The target was a helix-turn-helix transcriptional regulator from Pseudomonadota, and the binder was a helical minibinder of 91 residues.

Target sequence: MTDRTTQFRAFSSEARLTILGWLADPRSRFGGQESADPVETGVCISLIAQAMGVAQPTASRHVDMLRQAGFVSLTRSRGWTYAKRDEAVIADFMTWLAQRVGPQRPGPTAEIRSESPREADGRSPRAGRQVR

Starting binder sequence: SERARAAALFSKKLESGFERFLDEEERIEREGPPDAPEKLRQLRRAFGRLLLGAFAASSAFRKGEISFAEFRRRMEALDRAFLEVIRRLQA

This is the structural model for those sequences.
Amino acid sequence: MTDRTTQFRAFSSEARLTILGWLADPRSRFGGQESADPVETGVCISLIAQAMGVAQPTASRHVDMLRQAGFVSLTRSRGWTYAKRDEAVIADFMTWLAQRVGPQRPGPTAEIRSESPREADGRSPRAGRQVR
Amino acid sequence: SERARAAALFSKKLESGFERFLDEEERIEREGPPDAPEKLRQLRRAFGRLLLGAFAASSAFRKGEISFAEFRRRMEALDRAFLEVIRRLQA
């Protein structure tokens, strides 16, 4: 069982990526939320549905897929459910994905990054895998 | 609606492409042929083309720059191109 499959399924939707983008700066679009602070507590599912222009069950299914991937956490308070990004999980996934979709090194007989296998100009043997 | 159908097609093609990518990456790593590093680079580059091409087609459709029919054609072509790379790596 791999968390990467669940994460990629959640990622493979422009609607869900839009939701994640809104939650990255929730005060910008949801600063008028009065039930709770959209930064501290998160954005309620009804406002996400309204911003998407869809019925609340549809937004709830999108948000649940993001939760299953670990990209958002949910908090229930006073009858409302709020979604908030988990930045560590998102960053970990984006690093893993960038290793697979970022620029790939040319075959052994050619090198696109300036002279590489130039050892590592400042890159140690193992620094954090870089995307390109 | 066309927007809903485009979103469904986008997700379906990306999810199936990802499953094939992971299966082929695992196969190459498990079999360990002498040219495994080059095969993995080709596979990853092809998957990157699928992903970036799909987002570009989706963006063009949402902006009204292409029809749904053209969006579908691009998504199917991306899928076929990726499957062809996999077929060549298995040969």

The site brought together two mostly helical stretches of the target, one from Arg4 to Leu17 and the other from Trp96 into the loop around Gln104. The binder faced it with helices 1 and 2. All structures and effects here came from computational prediction and scoring, with nothing measured. Each step was made on the current lead, the best design up to that point, and compared with it.

The first step combined F18A in helix 1 with R62E in helix 2, and predicted binding was weaker. Binder Phe18 had rested against target Arg4, Thr5, Phe8 and Trp96, while binder Arg62 had formed a salt bridge with target Glu14. The variant could not be placed reliably. Losing the ring or reversing the charge could each have been responsible, and neither change was kept.

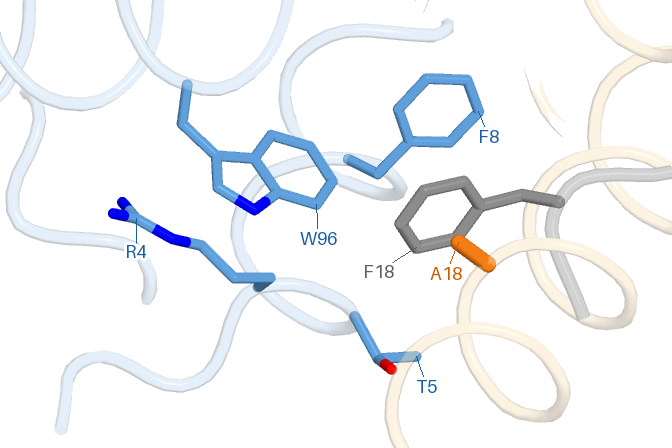
F18A is shown beside target Arg4, Thr5, Phe8 and Trp96, with the old side chain gray, the new one orange and target residues blue. Dashes in these pictures mark polar contacts in a single prediction; the text follows the consensus of the predictions, so the two can differ.

F55M, in helix 2, scored below the current lead. The binder's phenylalanine had covered target Phe11 and Leu17, and with methionine the binding arrangement became uncertain. Methionine is also hydrophobic, so the broad, rigid shape of the ring probably mattered.

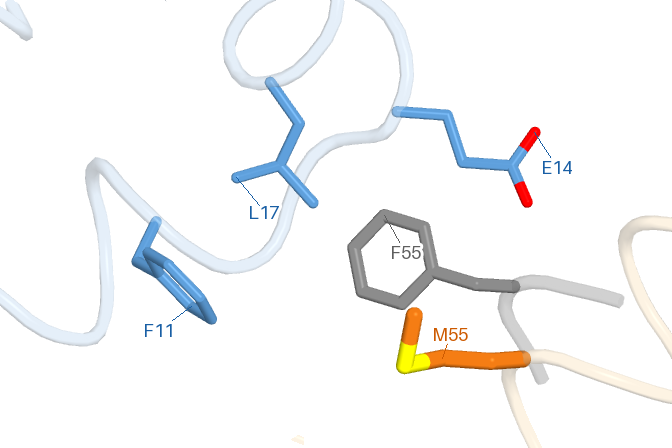
F55M is shown with target Phe11, Glu14 and Leu17.

With R41E, near the start of helix 2, predicted binding weakened. Binder Arg41 had hydrogen-bonded to the backbone of target Arg105 and lain against Pro106. No dependable complex emerged for glutamate, which is shorter and cannot donate a hydrogen bond when charged, so it may have been unable to hold this part of the target.

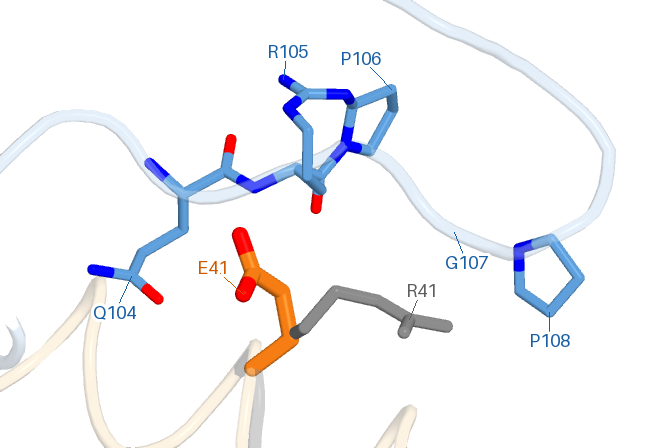
R41E is laid onto the earlier design's pose, beside target Gln104 through Pro108.

R44G, one turn along helix 2, made predicted binding much stronger. Binder Arg44 had contacted target Gln104, but it had also placed a positive charge near target Arg100. Glycine only grazed Arg100 and Val101. Although glycine usually destabilizes a helix, relief from repulsion or crowding apparently outweighed that cost. This variant became the current lead.

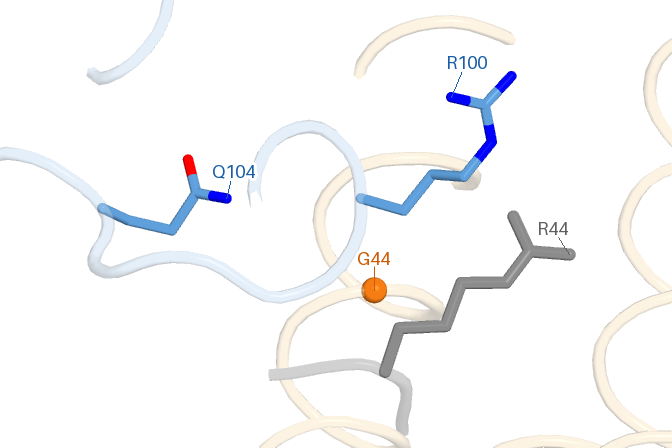
R44G is shown with target Arg100 and Gln104.

The next step, R5E in helix 1, scored about level with the current lead. Neither side chain held a lasting contact with the target, which may explain why the charge reversal mattered little even though the binder shifted position. Arg5 was retained.

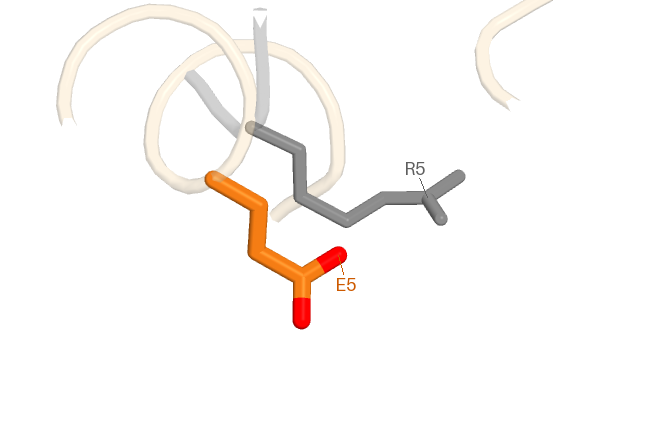
R5E is shown with no target residue near enough to draw.

E26Y, toward the other end of helix 1, left predicted binding essentially unchanged and was not kept. Neither glutamate nor tyrosine engaged the target consistently, so the added ring presumably had no surface to settle against.

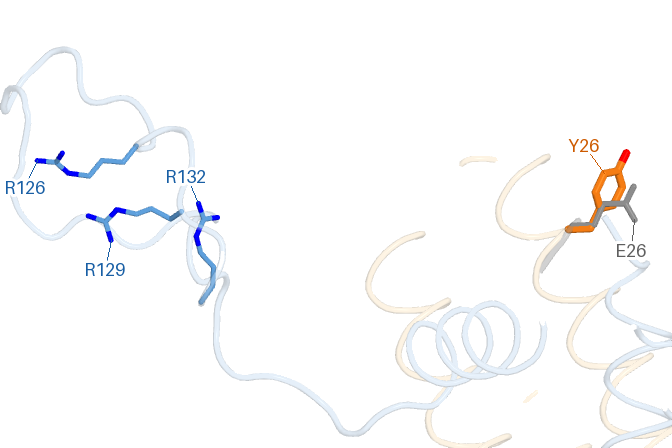
E26Y is shown with target Arg126, Arg129 and Arg132.

Predicted binding was stronger after S59R in helix 2. Binder Ser59 had lightly touched target Glu14, whereas the arginine, in a shifted complex, brushed Glu115 and Glu119 toward the target's C terminus. A long, positive side chain could have drawn on those acidic residues, though such faint contacts made the explanation tentative. S59R joined R44G in the current lead.

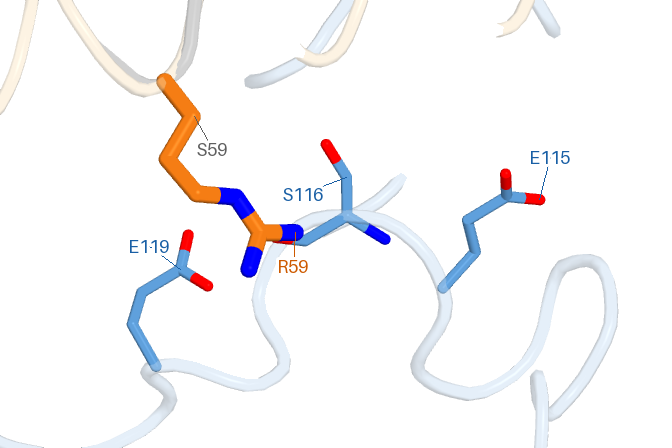
S59R is shown with target Glu115, Ser116 and Glu119, the old binder laid onto the new pose.

L51M, in the middle of helix 2, made no appreciable difference to predicted binding. Binder Leu51 had sat against target Phe8 and Leu97, and methionine kept both while also reaching Phe11. The position seemed to accept either of these similarly sized hydrophobic side chains. The extra contact brought no evident benefit, and leucine stayed.

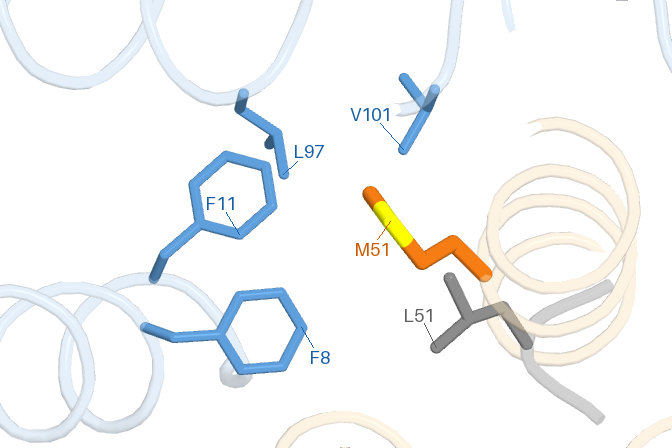
L51M is shown with target Phe8, Phe11, Leu97 and Val101.

F47V, also in helix 2, scored far below the current lead. Binder Phe47 had spanned target Phe8 and Val101, linking the two stretches of the site. The valine variant had no reliable placement. Its short, branched side chain probably could not cover that distance, and valine is also less suited to a helix.

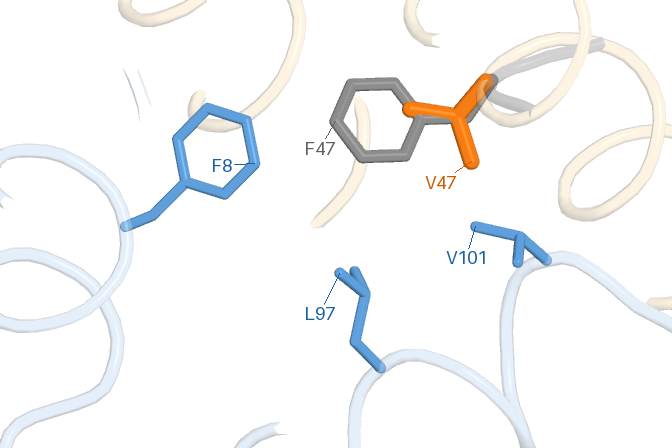
F47V is laid onto the earlier design's pose, beside target Phe8, Leu97 and Val101.

G44M gave much weaker predicted binding. Binder Gly44 had let helix 2 pass close to target Arg100 and Val101, and with methionine the complex was no longer well defined. Since both charged arginine and neutral methionine fared far worse than glycine, the likely lesson was that this position had little room, whatever the charge.

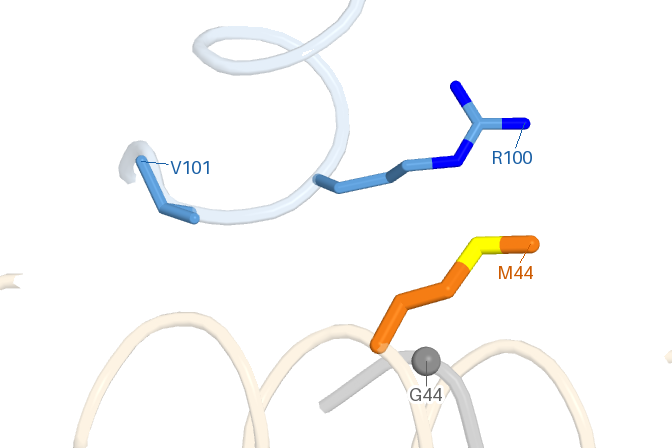
G44M is shown with target Arg100 and Val101.

S11H in helix 1 and F47Q in helix 2 were made together, and the pair scored far below the current lead. Binder Ser11 had hydrogen-bonded to the backbone of target Ser12, and binder Phe47 had covered target Phe8 and Val101. The new contacts could not be trusted. Polar glutamine seemed a poor match for that hydrophobic surface, and histidine may have crowded the target loop, but their effects could not be separated.

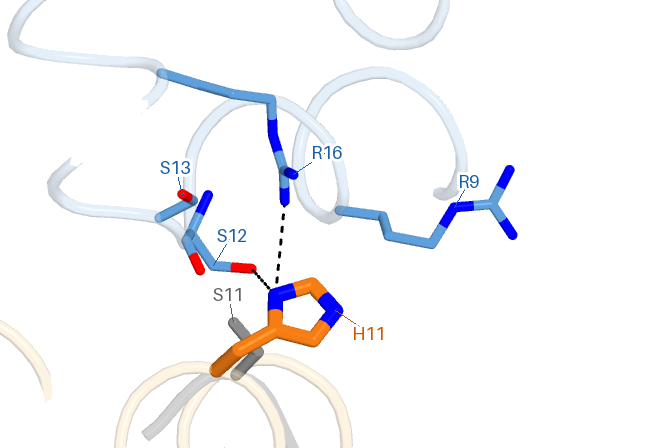
S11H is shown with target Arg9, Ser12, Ser13 and Arg16.

R59M weakened predicted binding. The binder's light contacts with target Glu115 and Glu119 gave way to a marginal one with Glu14, much as serine had made. Arginine had now outscored both a small polar residue and a long neutral one at this helix 2 position, suggesting that its charge counted for more than length alone.

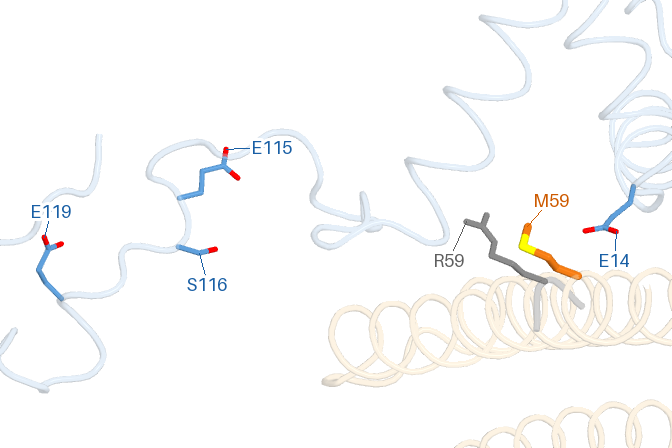
R59M is shown with target Glu14, Glu115, Ser116 and Glu119.

After L14V in helix 1, predicted binding was much weaker. Binder Leu14 had reached both Phe8 and Ser12 of the target, while valine reached only Phe8. Shortening the side chain by one carbon and moving its branch toward the backbone probably loosened a close fit.

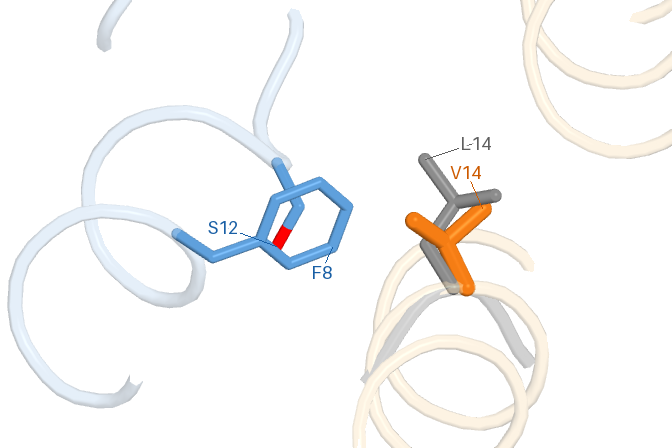
L14V is shown with target Phe8 and Ser12, the old binder laid onto the new pose.

The following step paired L52A in helix 2 with D79A in helix 3, and it scored above the current lead. Neither position had a persistent target contact before or after, although binder Glu15 gained a hydrogen bond to target Ser12. Alanine favors helices and may have adjusted the binder's own structure, but the contacts did not establish a cause or single out either change. Both were carried forward with R44G and S59R.

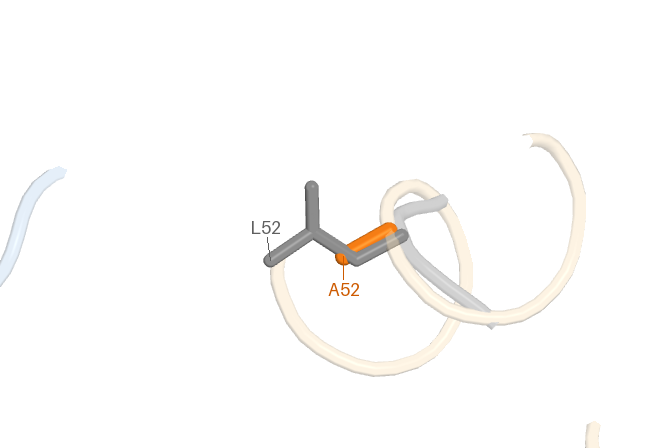
L52A is shown with no target residue near enough to draw.

E15A and F21W, both in helix 1, together made predicted binding much weaker. Binder Glu15 had lain against target Arg9 and hydrogen-bonded to Ser12, whereas alanine only skimmed Phe8 and Arg9. Binder Phe21 had contacted target Arg100, and tryptophan added Leu97 and Val101. The binder also moved, and its Phe55 lost contact with target Glu14. The missing hydrogen bond, displacement by the larger ring, or both could have accounted for the result.

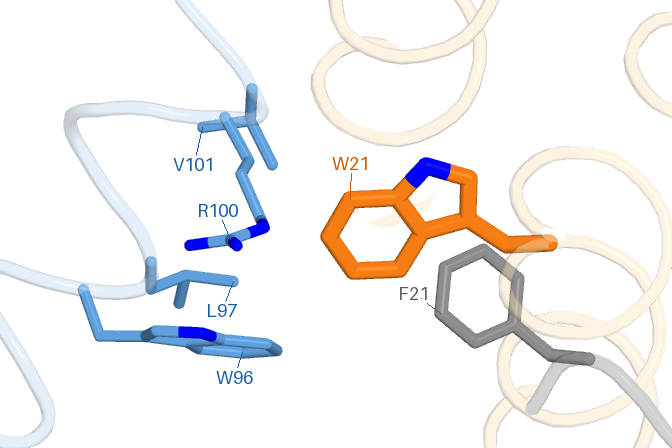
F21W is shown with target Trp96, Leu97, Arg100 and Val101.

F47V was tried again, now on the current lead with its two added alanines, and scored far below it. Where binder Phe47 had bridged target Phe8 and Val101, valine again left the complex uncertain. The apparent need for a large side chain here held in both backgrounds.

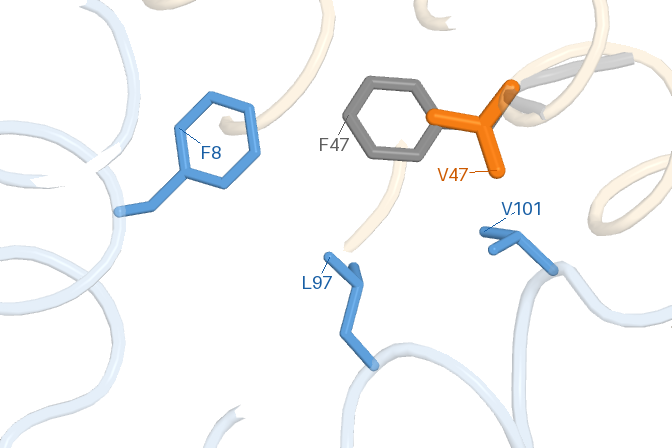
F47V is overlaid on the earlier design's pose, with target Phe8, Leu97 and Val101.

With F18H in helix 1, predicted binding fell sharply. Histidine kept the phenylalanine's contacts with target Phe8 and Trp96 but lost Arg4 and Thr5. Neighboring binder residues also let go: Leu14 of target Phe8, Glu15 of its hydrogen bond to Ser12, and Leu22 of Trp96. A smaller, more polar ring apparently seated this whole stretch of helix less well.

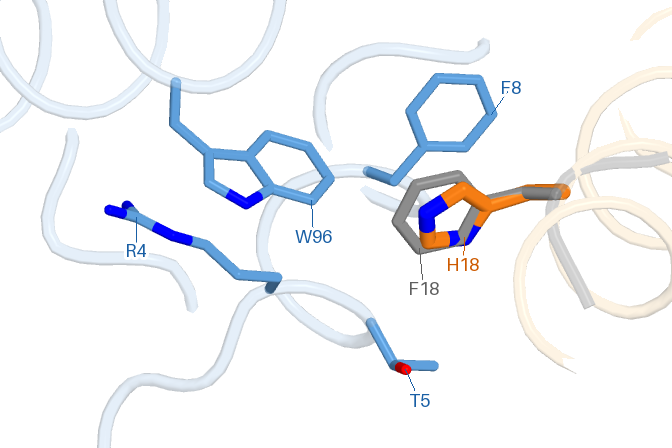
F18H is shown with target Arg4, Thr5, Phe8 and Trp96.

F55K and S58R, combined in helix 2, scored far below the current lead. Binder Phe55 had covered target Phe11, Glu14 and Leu17, while lysine instead hydrogen-bonded to Gln104. Binder Arg58 still touched target Glu14 but lacked the serine's hydrogen bond to it. The binder shifted, its Phe10 and Leu14 leaving target Ser12 and its Leu51 leaving target Leu97. Positive charge near Glu14 seemingly could not replace the original fit, though neither change was tested alone.

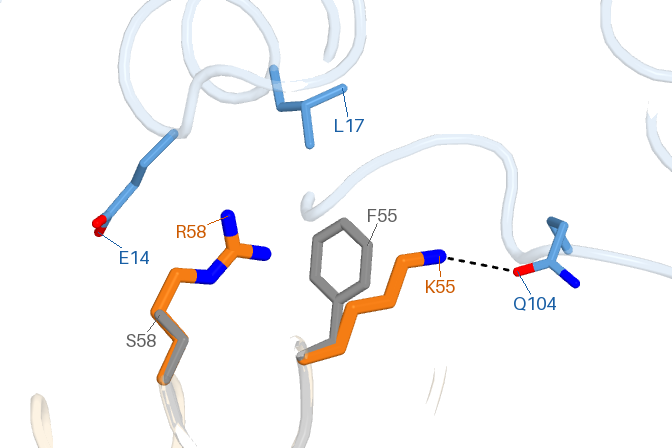
F55K and S58R are shown with target Glu14, Leu17 and Gln104, the old binder laid onto the new pose.

The best design overall carried R44G, L52A, S59R and D79A. Its predicted binding was much stronger than that of the starting binder, and its interface was modelled with confidence.

Final binder sequence: SERARAAALFSKKLESGFERFLDEEERIEREGPPDAPEKLRQLGRAFGRLLAGAFAASRAFRKGEISFAEFRRRMEALARAFLEVIRRLQA

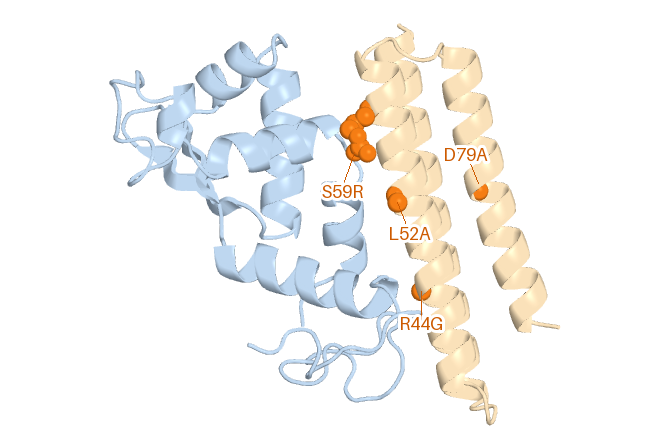
The whole final complex is shown with the target pale blue, the binder pale orange and the side chains that differ from the start as orange spheres.

For this target, the predictions favored a hydrophobic binder face built around target Phe8: phenylalanine at binder positions 18 and 47, leucine at 14, and leucine or methionine at 51. Binder Phe55 extended that face over target Phe11 and Leu17, while binder Phe21 and Leu22 met target Arg100 and Trp96, respectively. Polar contacts accompanied this core, with binder Ser11 and Glu15 bonding to target Ser12, binder Glu25 pairing with target Arg100, and binder Ser58 bonding to target Glu14, although their separate contributions were not isolated.

The predictions also favored glycine at binder position 44, where the target came close, arginine at 41 and 59, and alanines at 52 and 79 as a pair. They disfavored bulk at 44, negative charge at 41, and smaller or more polar replacements for the binder's Leu14, Phe18, Phe47 and Phe55.